The target is a MarR-family DNA-binding transcriptional regulator from Flavobacteriaceae, possibly just one domain of it.

Target sequence: MIIEKELKISKPLPECKRALLNLLFTGNWITDEITSVLKPFDITTQQFNVLRILKGKQGEPCSLQTIQERMINKMSNTTRLVDKLIRKNYVEREQCESNRRKVDITITEEGINMLDLINTAVDEAEMKMTDRLSPADLKELNRLLHKLRTEHYE

Starting minibinder sequence: MTTAERLAEGERLIAEAREKYPEKARLADELEAARRRIARWIKRKGSTPENEKPYPHQLKGLVYVAQILLQ

Co-folded model of the target and the binder:
């Protein structure tokens, strides 16, 4: 369905505006699909992001500040997200031995196990979301998206 | 369903998905690795009180994801 029909726009759009609206609409569609995948596991996309950040740091504790810096959505309430994950037993909080004013955040074995299951479901959803694009289409899409963001800096 | 039954169900469904959908073989292999990790974790937690065991949730998740791979 073309973007004009999706947004109930009766007038033709300039191509630059159409492209930006398409990117925004498609991004929201992707988020909605991932949210649906996460729903049976009772976690949000932001909680999922926290778990992925912590797994990438496995073996090393992570501060709340480090988690916040690496969040896709910088407006996230990282303390609240971590508290909810602790309640689910996916994340642990411990006082840093070298500095009692710092807390160390780590992912638990239960969190790793659940994240691996969730990652498989998300990967399958990503395959389905992109299955109408050939490998060549995906390469060109990636090239254009990269060009859109980065050529402004040269 | 027992823990052993759910683990066996997951293994069966993963193998079925791998054979039926060769394009999902990598995902099936990843899920089988996850199944084995969960099985080892459950073995180590054998003395945990039943009301504190996370096994039912993890095992339900495993079977659910295996079913997703089968559509």
């Amino acid at each position: 369905m073309i973007i004009e029909k999706e947004l109930k726009i009766s007038k033709p759009l300039p191509e630059c505006k159409r492209a930006l609206l398409n990117l925004l609409f498609t991004g929201n569609w992707i988020t909605d699909e991932i949210t649906s995948v996460l729903k049976p596991f009772d976690i949000t996309t932001q909680q999922f992001n926290v778990l992925r950040i912590l797994k990438g740091k496995q073996g090393e504790p992570c501060s709340l500040q480090t988690i916040q810096e690496r969040m896709i959505n910088k407006m996230s309430n990282t303390t609240r997200l971590v508290d909810k994950l602790i309640r689910k037993n996916y994340v642990e909080r411990e006082q840093c031995e070298s500095n009692r004013r710092k807390v160390d955040i780590t992912i638990t074995e239960e969190g790793i196990n659940m994240l691996d299951l969730i990652n498989t479901a998300v990967d399958e959803a990503e395959m389905k979301m992109t299955d109408r694009l050939s490998p060549a289409d995906l390469k060109e899409l990636n090239r254009l998206l990269h060009k859109l963001r980065t050529e402004h800096y040269e | 369903m027992t823990t052993a039954e759910r683990l066996a169900e997951g293994e069966r469904l993963i193998a079925e998905a791998r054979e039926k959908y060769p394009e999902k073989a990598r995902l099936a292999d990843e899920l089988e690795a996850a199944r084995r990790r969960i099985a080892r974790w459950i073995k180590r937690k054998g003395s945990t009180p039943e009301n504190e065991k996370p096994y039912p949730h993890q095992l339900k998740g495993l079977v659910y994801v295996a079913q997703i791979l089968l559509q």

Every structure and binding outcome described here is a computed prediction, not a measurement.

## Step 1: E30Y and R37Y

On the binder's second helix, Glu30 lies near the like-charged target Asp123, while Arg37 touches target Asn113 and forms a salt bridge with Asp116. Would E30Y and R37Y tighten or loosen the grip?

Loosen it greatly, the prediction says, and no reliable bound structure emerges. Losing the salt bridge may outweigh any relief from repulsion, though the swaps are not tested separately.

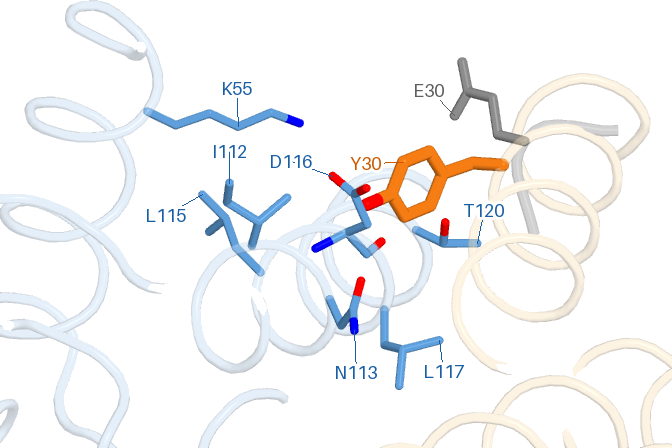
E30Y is overlaid on the earlier pose, with the old side chain gray, the new one orange, and target residues including Asp116, Leu117 and Thr120 blue. Throughout, dashed lines are the polar contacts of just the one model drawn; only those that persist from model to model count as bonds in the text.

## Step 2: K60I and Y64L

On the binder's third helix, Lys60 has no steady partner, and Tyr64 rests against target Pro40 and Phe41. Which binds more strongly, the K60I and Y64L variant or the running best?

The running best, still the starting design, by a wide predicted margin. The variant cannot be placed with confidence. Leucine may be a poor substitute for a flat ring beside proline and phenylalanine, but K60I could contribute too.

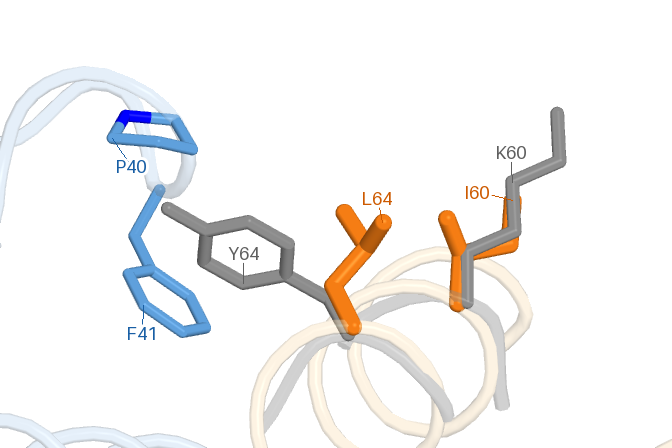
Y64L and K60I are shown with target Pro40 and Phe41.

## Step 3: R44P and I68A

Binder Arg44, in the second helix, pairs with target Glu109, and binder Ile68, in the third, leans on target Glu124. Do R44P and I68A make a better or a worse binder?

A much worse one in the prediction, with no dependable docking. Proline removes a salt bridge and tends to disrupt helices, while alanine offers little packing surface, so either could be responsible.

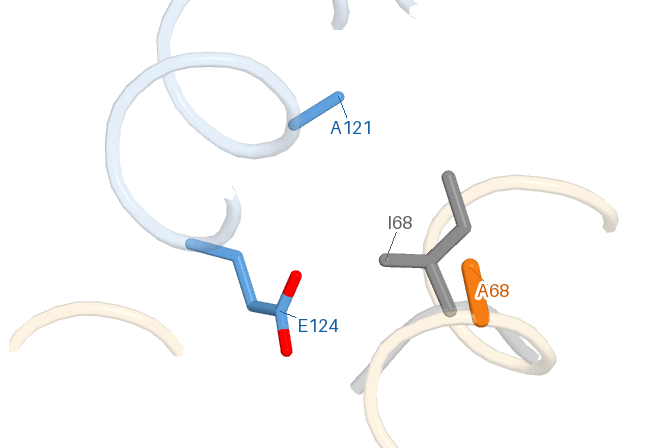
I68A is shown with target Ala121 and Glu124.

## Step 4: V65L

Val65, on the binder's third helix, nestles among target Phe41, Leu117, Thr120 and Ala121. Would V65L strengthen or weaken the hold?

It is predicted to weaken it sharply, leaving the binder's position uncertain. Both residues are hydrophobic, so shape is the likely issue: the longer leucine probably does not fit the space that valine fills.

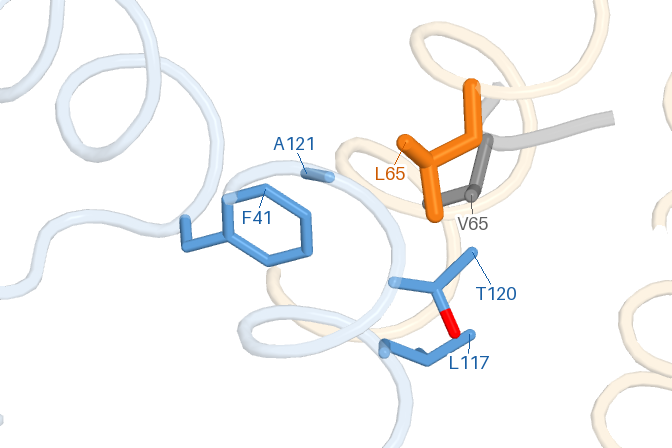
V65L appears with target Phe41, Leu117, Thr120 and Ala121.

## Step 5: L31E and Y64F

Leu31, on the binder's second helix, contacts target Thr120, and binder Tyr64 lies against target Pro40 and Phe41. How does a variant with L31E and Y64F rank against the running best?

Far below it in computed binding, and without a credible complex. L31E puts a charge at a packing contact and Y64F removes a hydroxyl. Either might be costly, and this step cannot tell them apart.

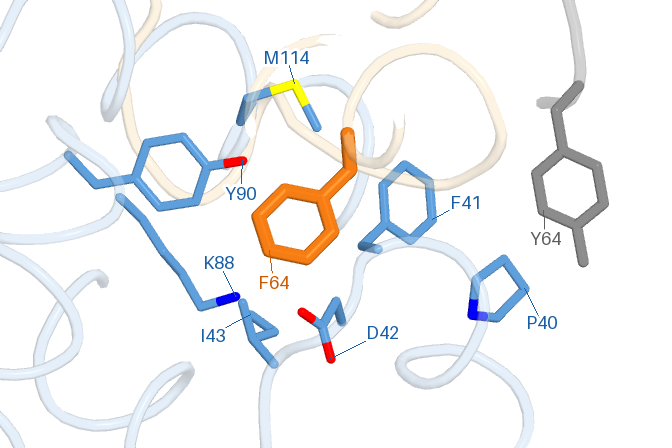
Y64F is shown with target residues including Pro40, Phe41 and Tyr90.

## Step 6: I38L

Ile38, on the binder's second helix, sits against target Asn113 and Leu117. Does I38L improve the binder or worsen it?

Neither; predicted binding stays comparable, and the swap is not kept. Leu38 only grazes target Asn113, while binder Gln58 moves its hydrogen bond from the backbone of target Glu110 to the side chain. The interface seems to tolerate somewhat lighter packing here.

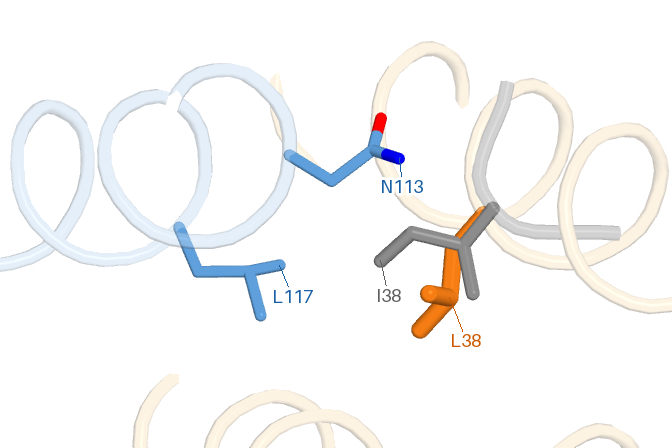
I38L appears with target Asn113 and Leu117.

## Step 7: E30R and V65T

Binder Glu30 faces the negative charge of target Asp123, and binder Val65 touches target Phe41, Leu117, Thr120 and Ala121. Would E30R with V65T tighten or loosen the grip?

Tighten it, according to the prediction, and both swaps enter the running best. Arg30 forms a salt bridge with Asp123. Thr65 stays against Thr120 and Ala121, gives up Phe41, and hydrogen-bonds to the backbone of Leu117.

Elsewhere, binder Tyr64 gains a hydrogen bond to the backbone of target Val37, and binder Lys24 settles against target Glu124. Binder Leu27 and His57 lose their packing with target Asp123 and Met114, respectively. Turning repulsion into attraction plausibly helps, as may adding a hydroxyl without adding bulk, but neither swap can take the credit alone.

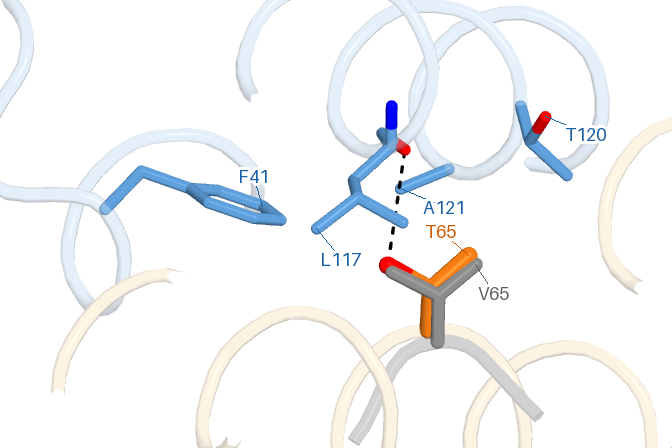
V65T is shown with target Phe41, Leu117, Thr120 and Ala121.

## Step 8: W41K and L62Y

Trp41, on the binder's second helix, lies across target Glu109 and Glu110, and Leu62, on its third, meets target Leu117. Which holds the target more firmly, the running best or a variant with W41K and L62Y?

The running best is predicted to be far stronger, and the variant finds no convincing placement. Lysine might seem suited to glutamates, but it lacks tryptophan's broad surface. Tyrosine may also be too bulky beside Leu117.

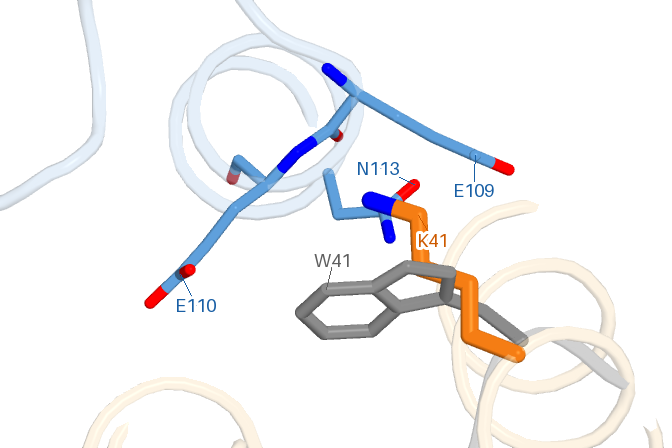
W41K appears with target Glu109, Glu110 and Asn113.

## Step 9: L31H

Binder Leu31 presses against target Thr120. Is the binder better or worse with L31H?

Much worse as modelled, with an uncertain bound arrangement. This swap comes alone, so the loss belongs to position 31. A flat, polar histidine probably cannot reproduce leucine's hydrophobic packing, a reading that also fits the earlier variant containing L31E.

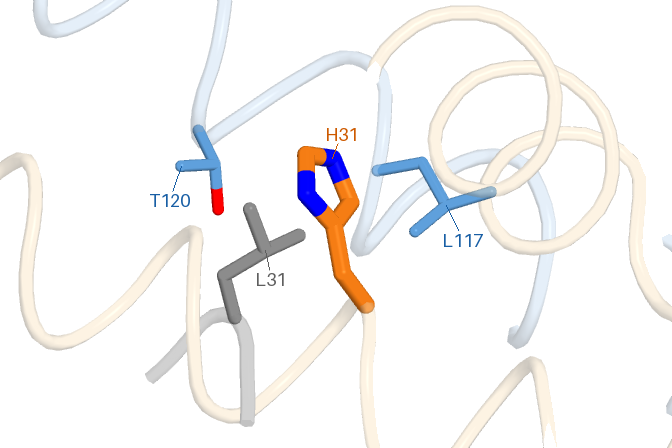
L31H is shown with target Leu117 and Thr120.

## Step 10: L62S

Binder Leu62 makes a hydrophobic contact with target Leu117. Would L62S firm up the grip or slacken it?

The expected grip is far slacker, and no trustworthy complex results. Serine is short and polar, so it probably leaves a gap where the two leucines meet.

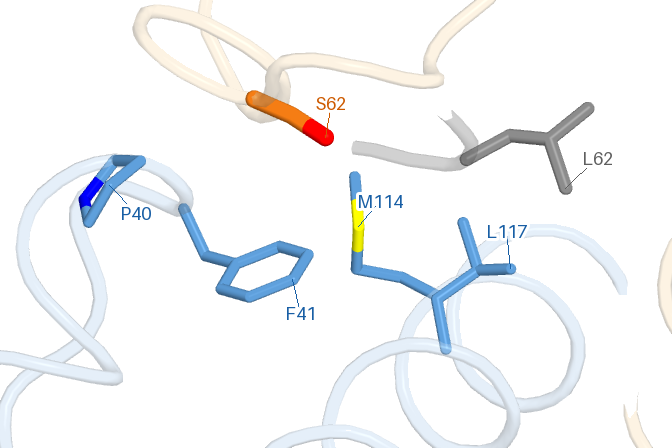
L62S appears with target Pro40, Phe41, Met114 and Leu117.

## Step 11: L27K and H57R

Leu27, on the binder's second helix, rests on target Glu124, while His57, on its third, just brushes target Tyr90 and Met114. Where does a variant with L27K and H57R stand against the running best?

Far behind in predicted binding, with its docking unresolved. Lysine could in principle pair with Glu124, but nearby opposite charge is no guarantee of a gain. Leucine's packing may matter more, or arginine may fit poorly at position 57.

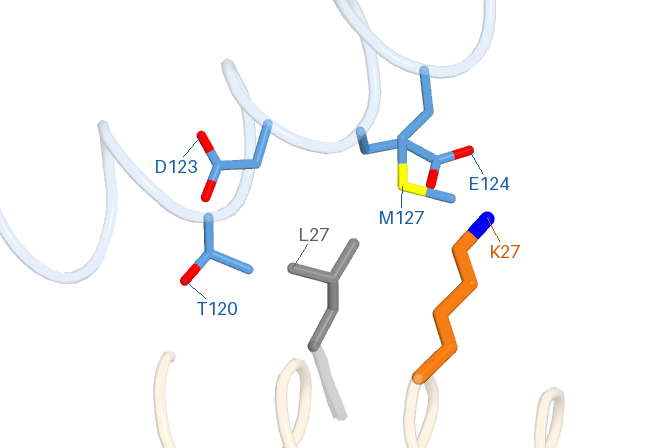
L27K is shown with target Thr120, Asp123, Glu124 and Met127.

## Step 12: L27H and L62V

Binder Leu27 touches target Glu124, and binder Leu62 touches target Leu117. Do L27H and L62V yield a better or a worse binder?

A far worse one by prediction. His27 contacts target Asp123, Glu124 and Met127 and hydrogen-bonds to Glu124, and Val62 still reaches Leu117. However, binder Leu31 loses its contact with target Thr120, and binder Thr65 loses its hydrogen bond to the Leu117 backbone. The local gains may come at the price of a poorer fit in the middle of the interface.

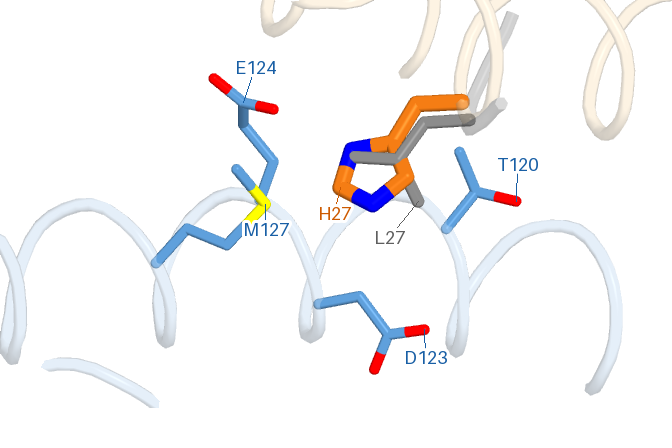
L27H appears with target Thr120, Asp123, Glu124 and Met127.

## Step 13: R37V

Binder Arg37 forms a salt bridge with target Asp116. Would R37V tighten or loosen the hold?

Loosen it markedly in the calculation, which yields no clear binding position. Valine has neither the reach nor the charge to pair with Asp116, and it is less at home in a helix. Together with the earlier variant containing R37Y, this suggests that the salt bridge matters.

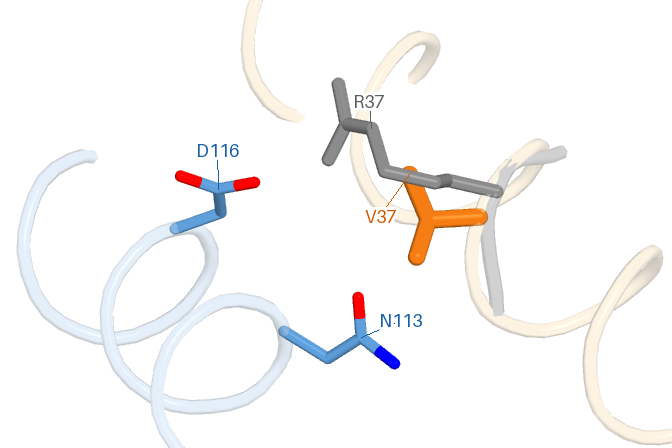
R37V is shown with target Asn113 and Asp116.

## Step 14: A34R

Ala34, on the binder's second helix, makes only glancing contact with target Asp116 and Leu117. Which binds more strongly, A34R or the running best?

The running best, by a large computed margin, and the variant cannot be reliably positioned. Although Asp116 offers a possible charge partner, there may be room for only a small side chain where the helices approach each other.

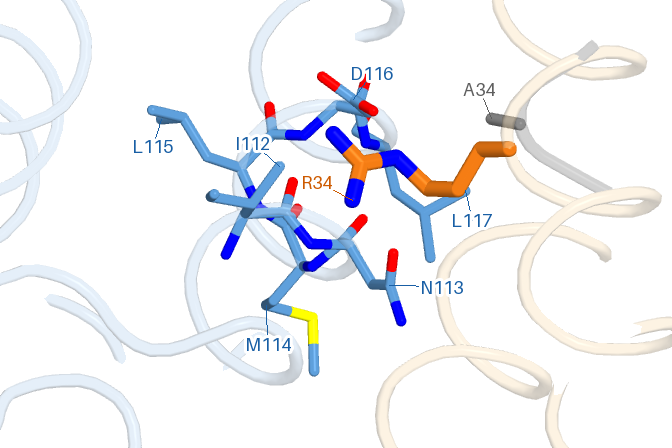
A34R appears with the target stretch from Ile112 to Leu117.

## Step 15: K24R

Lys24, in a binder loop, lies against target Glu124 and forms a salt bridge with it, close to the like-charged target Lys128. Does K24R make the binder better or worse?

Far worse, the prediction says. Yet Arg24 keeps both the packing and the salt bridge, and its charge is no longer close to Lys128. The contacts do not explain this result.

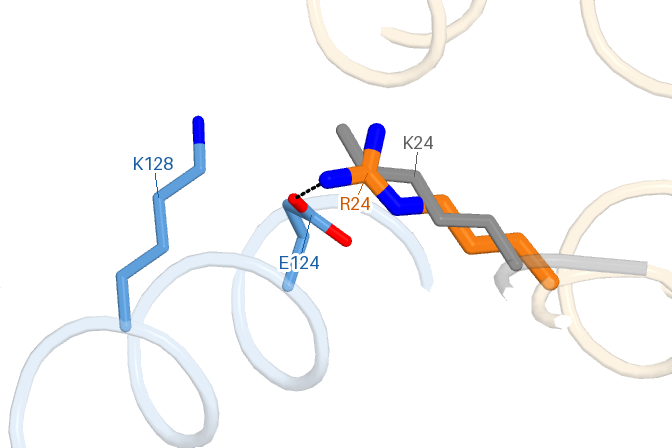
K24R is shown with target Glu124 and Lys128.

## Step 16: K24S and L62Q

Binder Lys24 pairs with target Glu124 near Lys128, and binder Leu62 sits against target Leu117. Would K24S and L62Q strengthen or weaken the grip?

They are predicted to weaken it severely, with no well-defined complex. Serine cannot make the salt bridge, and glutamine brings a polar amide to a hydrophobic contact. Either could account for the drop.

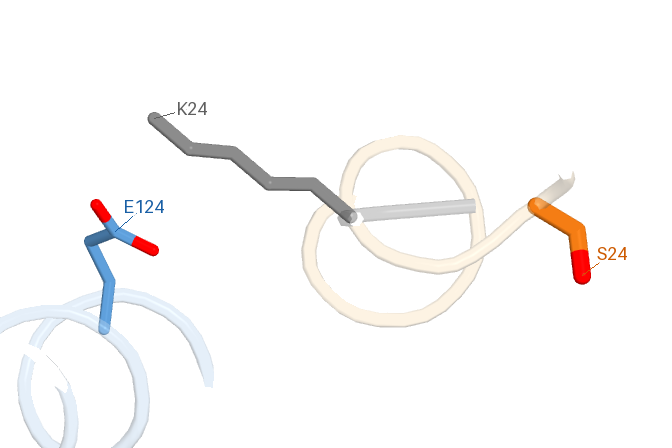
K24S appears with target Glu124.

## Step 17: L27V and Y64W

Binder Leu27 contacts target Glu124, while binder Tyr64 lies on target Pro40 and Phe41 and hydrogen-bonds to the backbone of Val37. How does L27V with Y64W compare with the running best?

Its modelled binding is much weaker, and its placement is doubtful. Tryptophan is larger than tyrosine and may be unable to make the same hydrogen bond, while the shorter valine may fall short of Glu124.

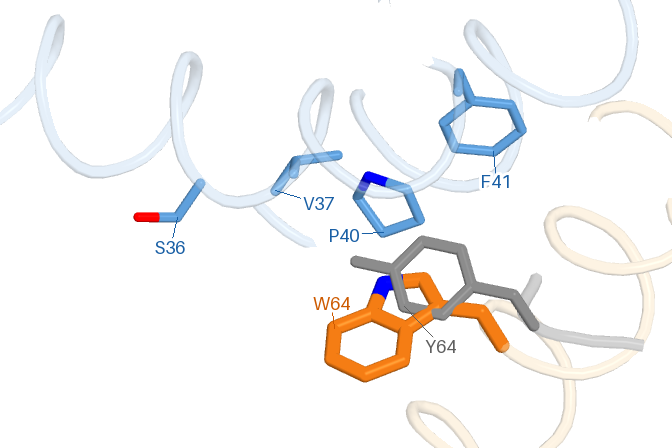
Y64W is shown with target Ser36, Val37, Pro40 and Phe41.

## Step 18: Y64F

Binder Tyr64 offers its ring to target Pro40 and Phe41 and a hydrogen bond to the Val37 backbone. Does Y64F alone give a better or a worse binder?

A much worse one in the prediction, lacking a dependable bound structure. Only the hydroxyl is removed, which points to its hydrogen bonding as important. The starting design does not show the Val37 bond, however, so that bond need not explain the losses in steps 2 and 5.

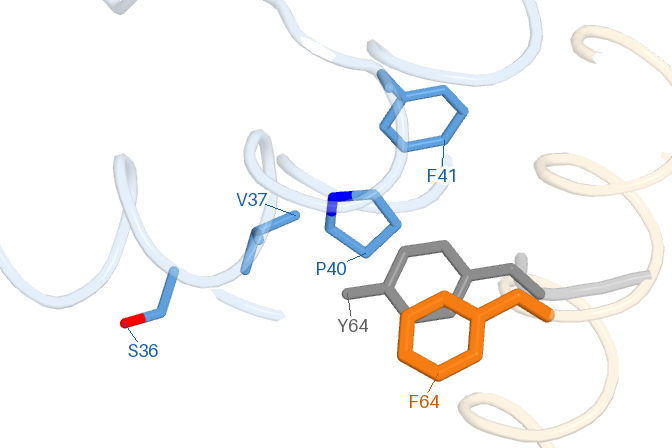
Y64F appears with target Ser36, Val37, Pro40 and Phe41.

## Step 19: Q58L

Gln58, on the binder's third helix, rests against target Met114. Would Q58L tighten or loosen the grip?

Tighten it greatly, by prediction, and the swap joins the running best. Leu58 keeps the Met114 contact and also reaches target Asn113 and Leu117. Replacing a polar amide with a hydrophobic side chain probably suits the nonpolar patch formed by Met114 and Leu117.

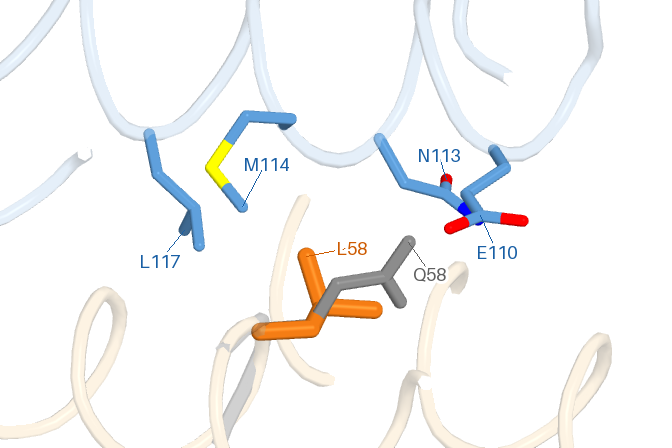
Q58L is shown with target Glu110, Asn113, Met114 and Leu117.

## Which design comes out on top?

The overall best carries E30R, Q58L and V65T. It is predicted to bind far better than the starting design, and its interface is modelled with confidence.

Final sequence: MTTAERLAEGERLIAEAREKYPEKARLADRLEAARRRIARWIKRKGSTPENEKPYPHLLKGLVYTAQILLQ

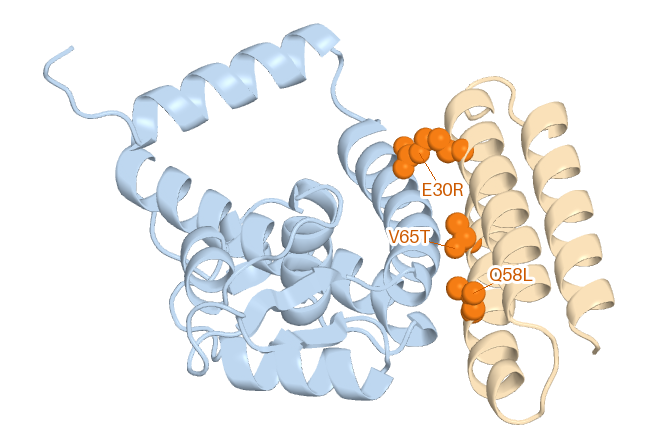
The final complex shows the target in pale blue and the binder in pale orange, with the side chains changed by E30R, Q58L and V65T as orange spheres.

## What does this target want from a binder?

The predictions favor closely fitted hydrophobic packing around target Met114, Leu117 and Thr120. Binder Leu31, Leu58 and Leu62 supply it, along with Ile38, where leucine is also tolerated. Leu58 is the only gain traced to a single swap. Position 65 suits a compact side chain, threonine in the best design, and position 34 does better with alanine than arginine. Position 64 favors tyrosine, with its ring on target Pro40 and Phe41 and its hydroxyl at the Val37 backbone.

Around that core, the predictions favor positive charges facing the target's acids: binder Lys24, Arg30, Arg37 and Arg44 pair with target Glu124, Asp123, Asp116 and Glu109, respectively. Binder Leu27, Trp41 and Ile68 lie against target glutamates and seem worth keeping, although each is changed only alongside another swap.

They disfavor polar residues at binder positions 31 and 62, extra bulk at 34 and 65, and removal of the Arg37 charge or the Tyr64 hydroxyl. Chemical similarity is no assurance of safety, since K24R, Y64F and V65L each bring a large predicted loss on their own.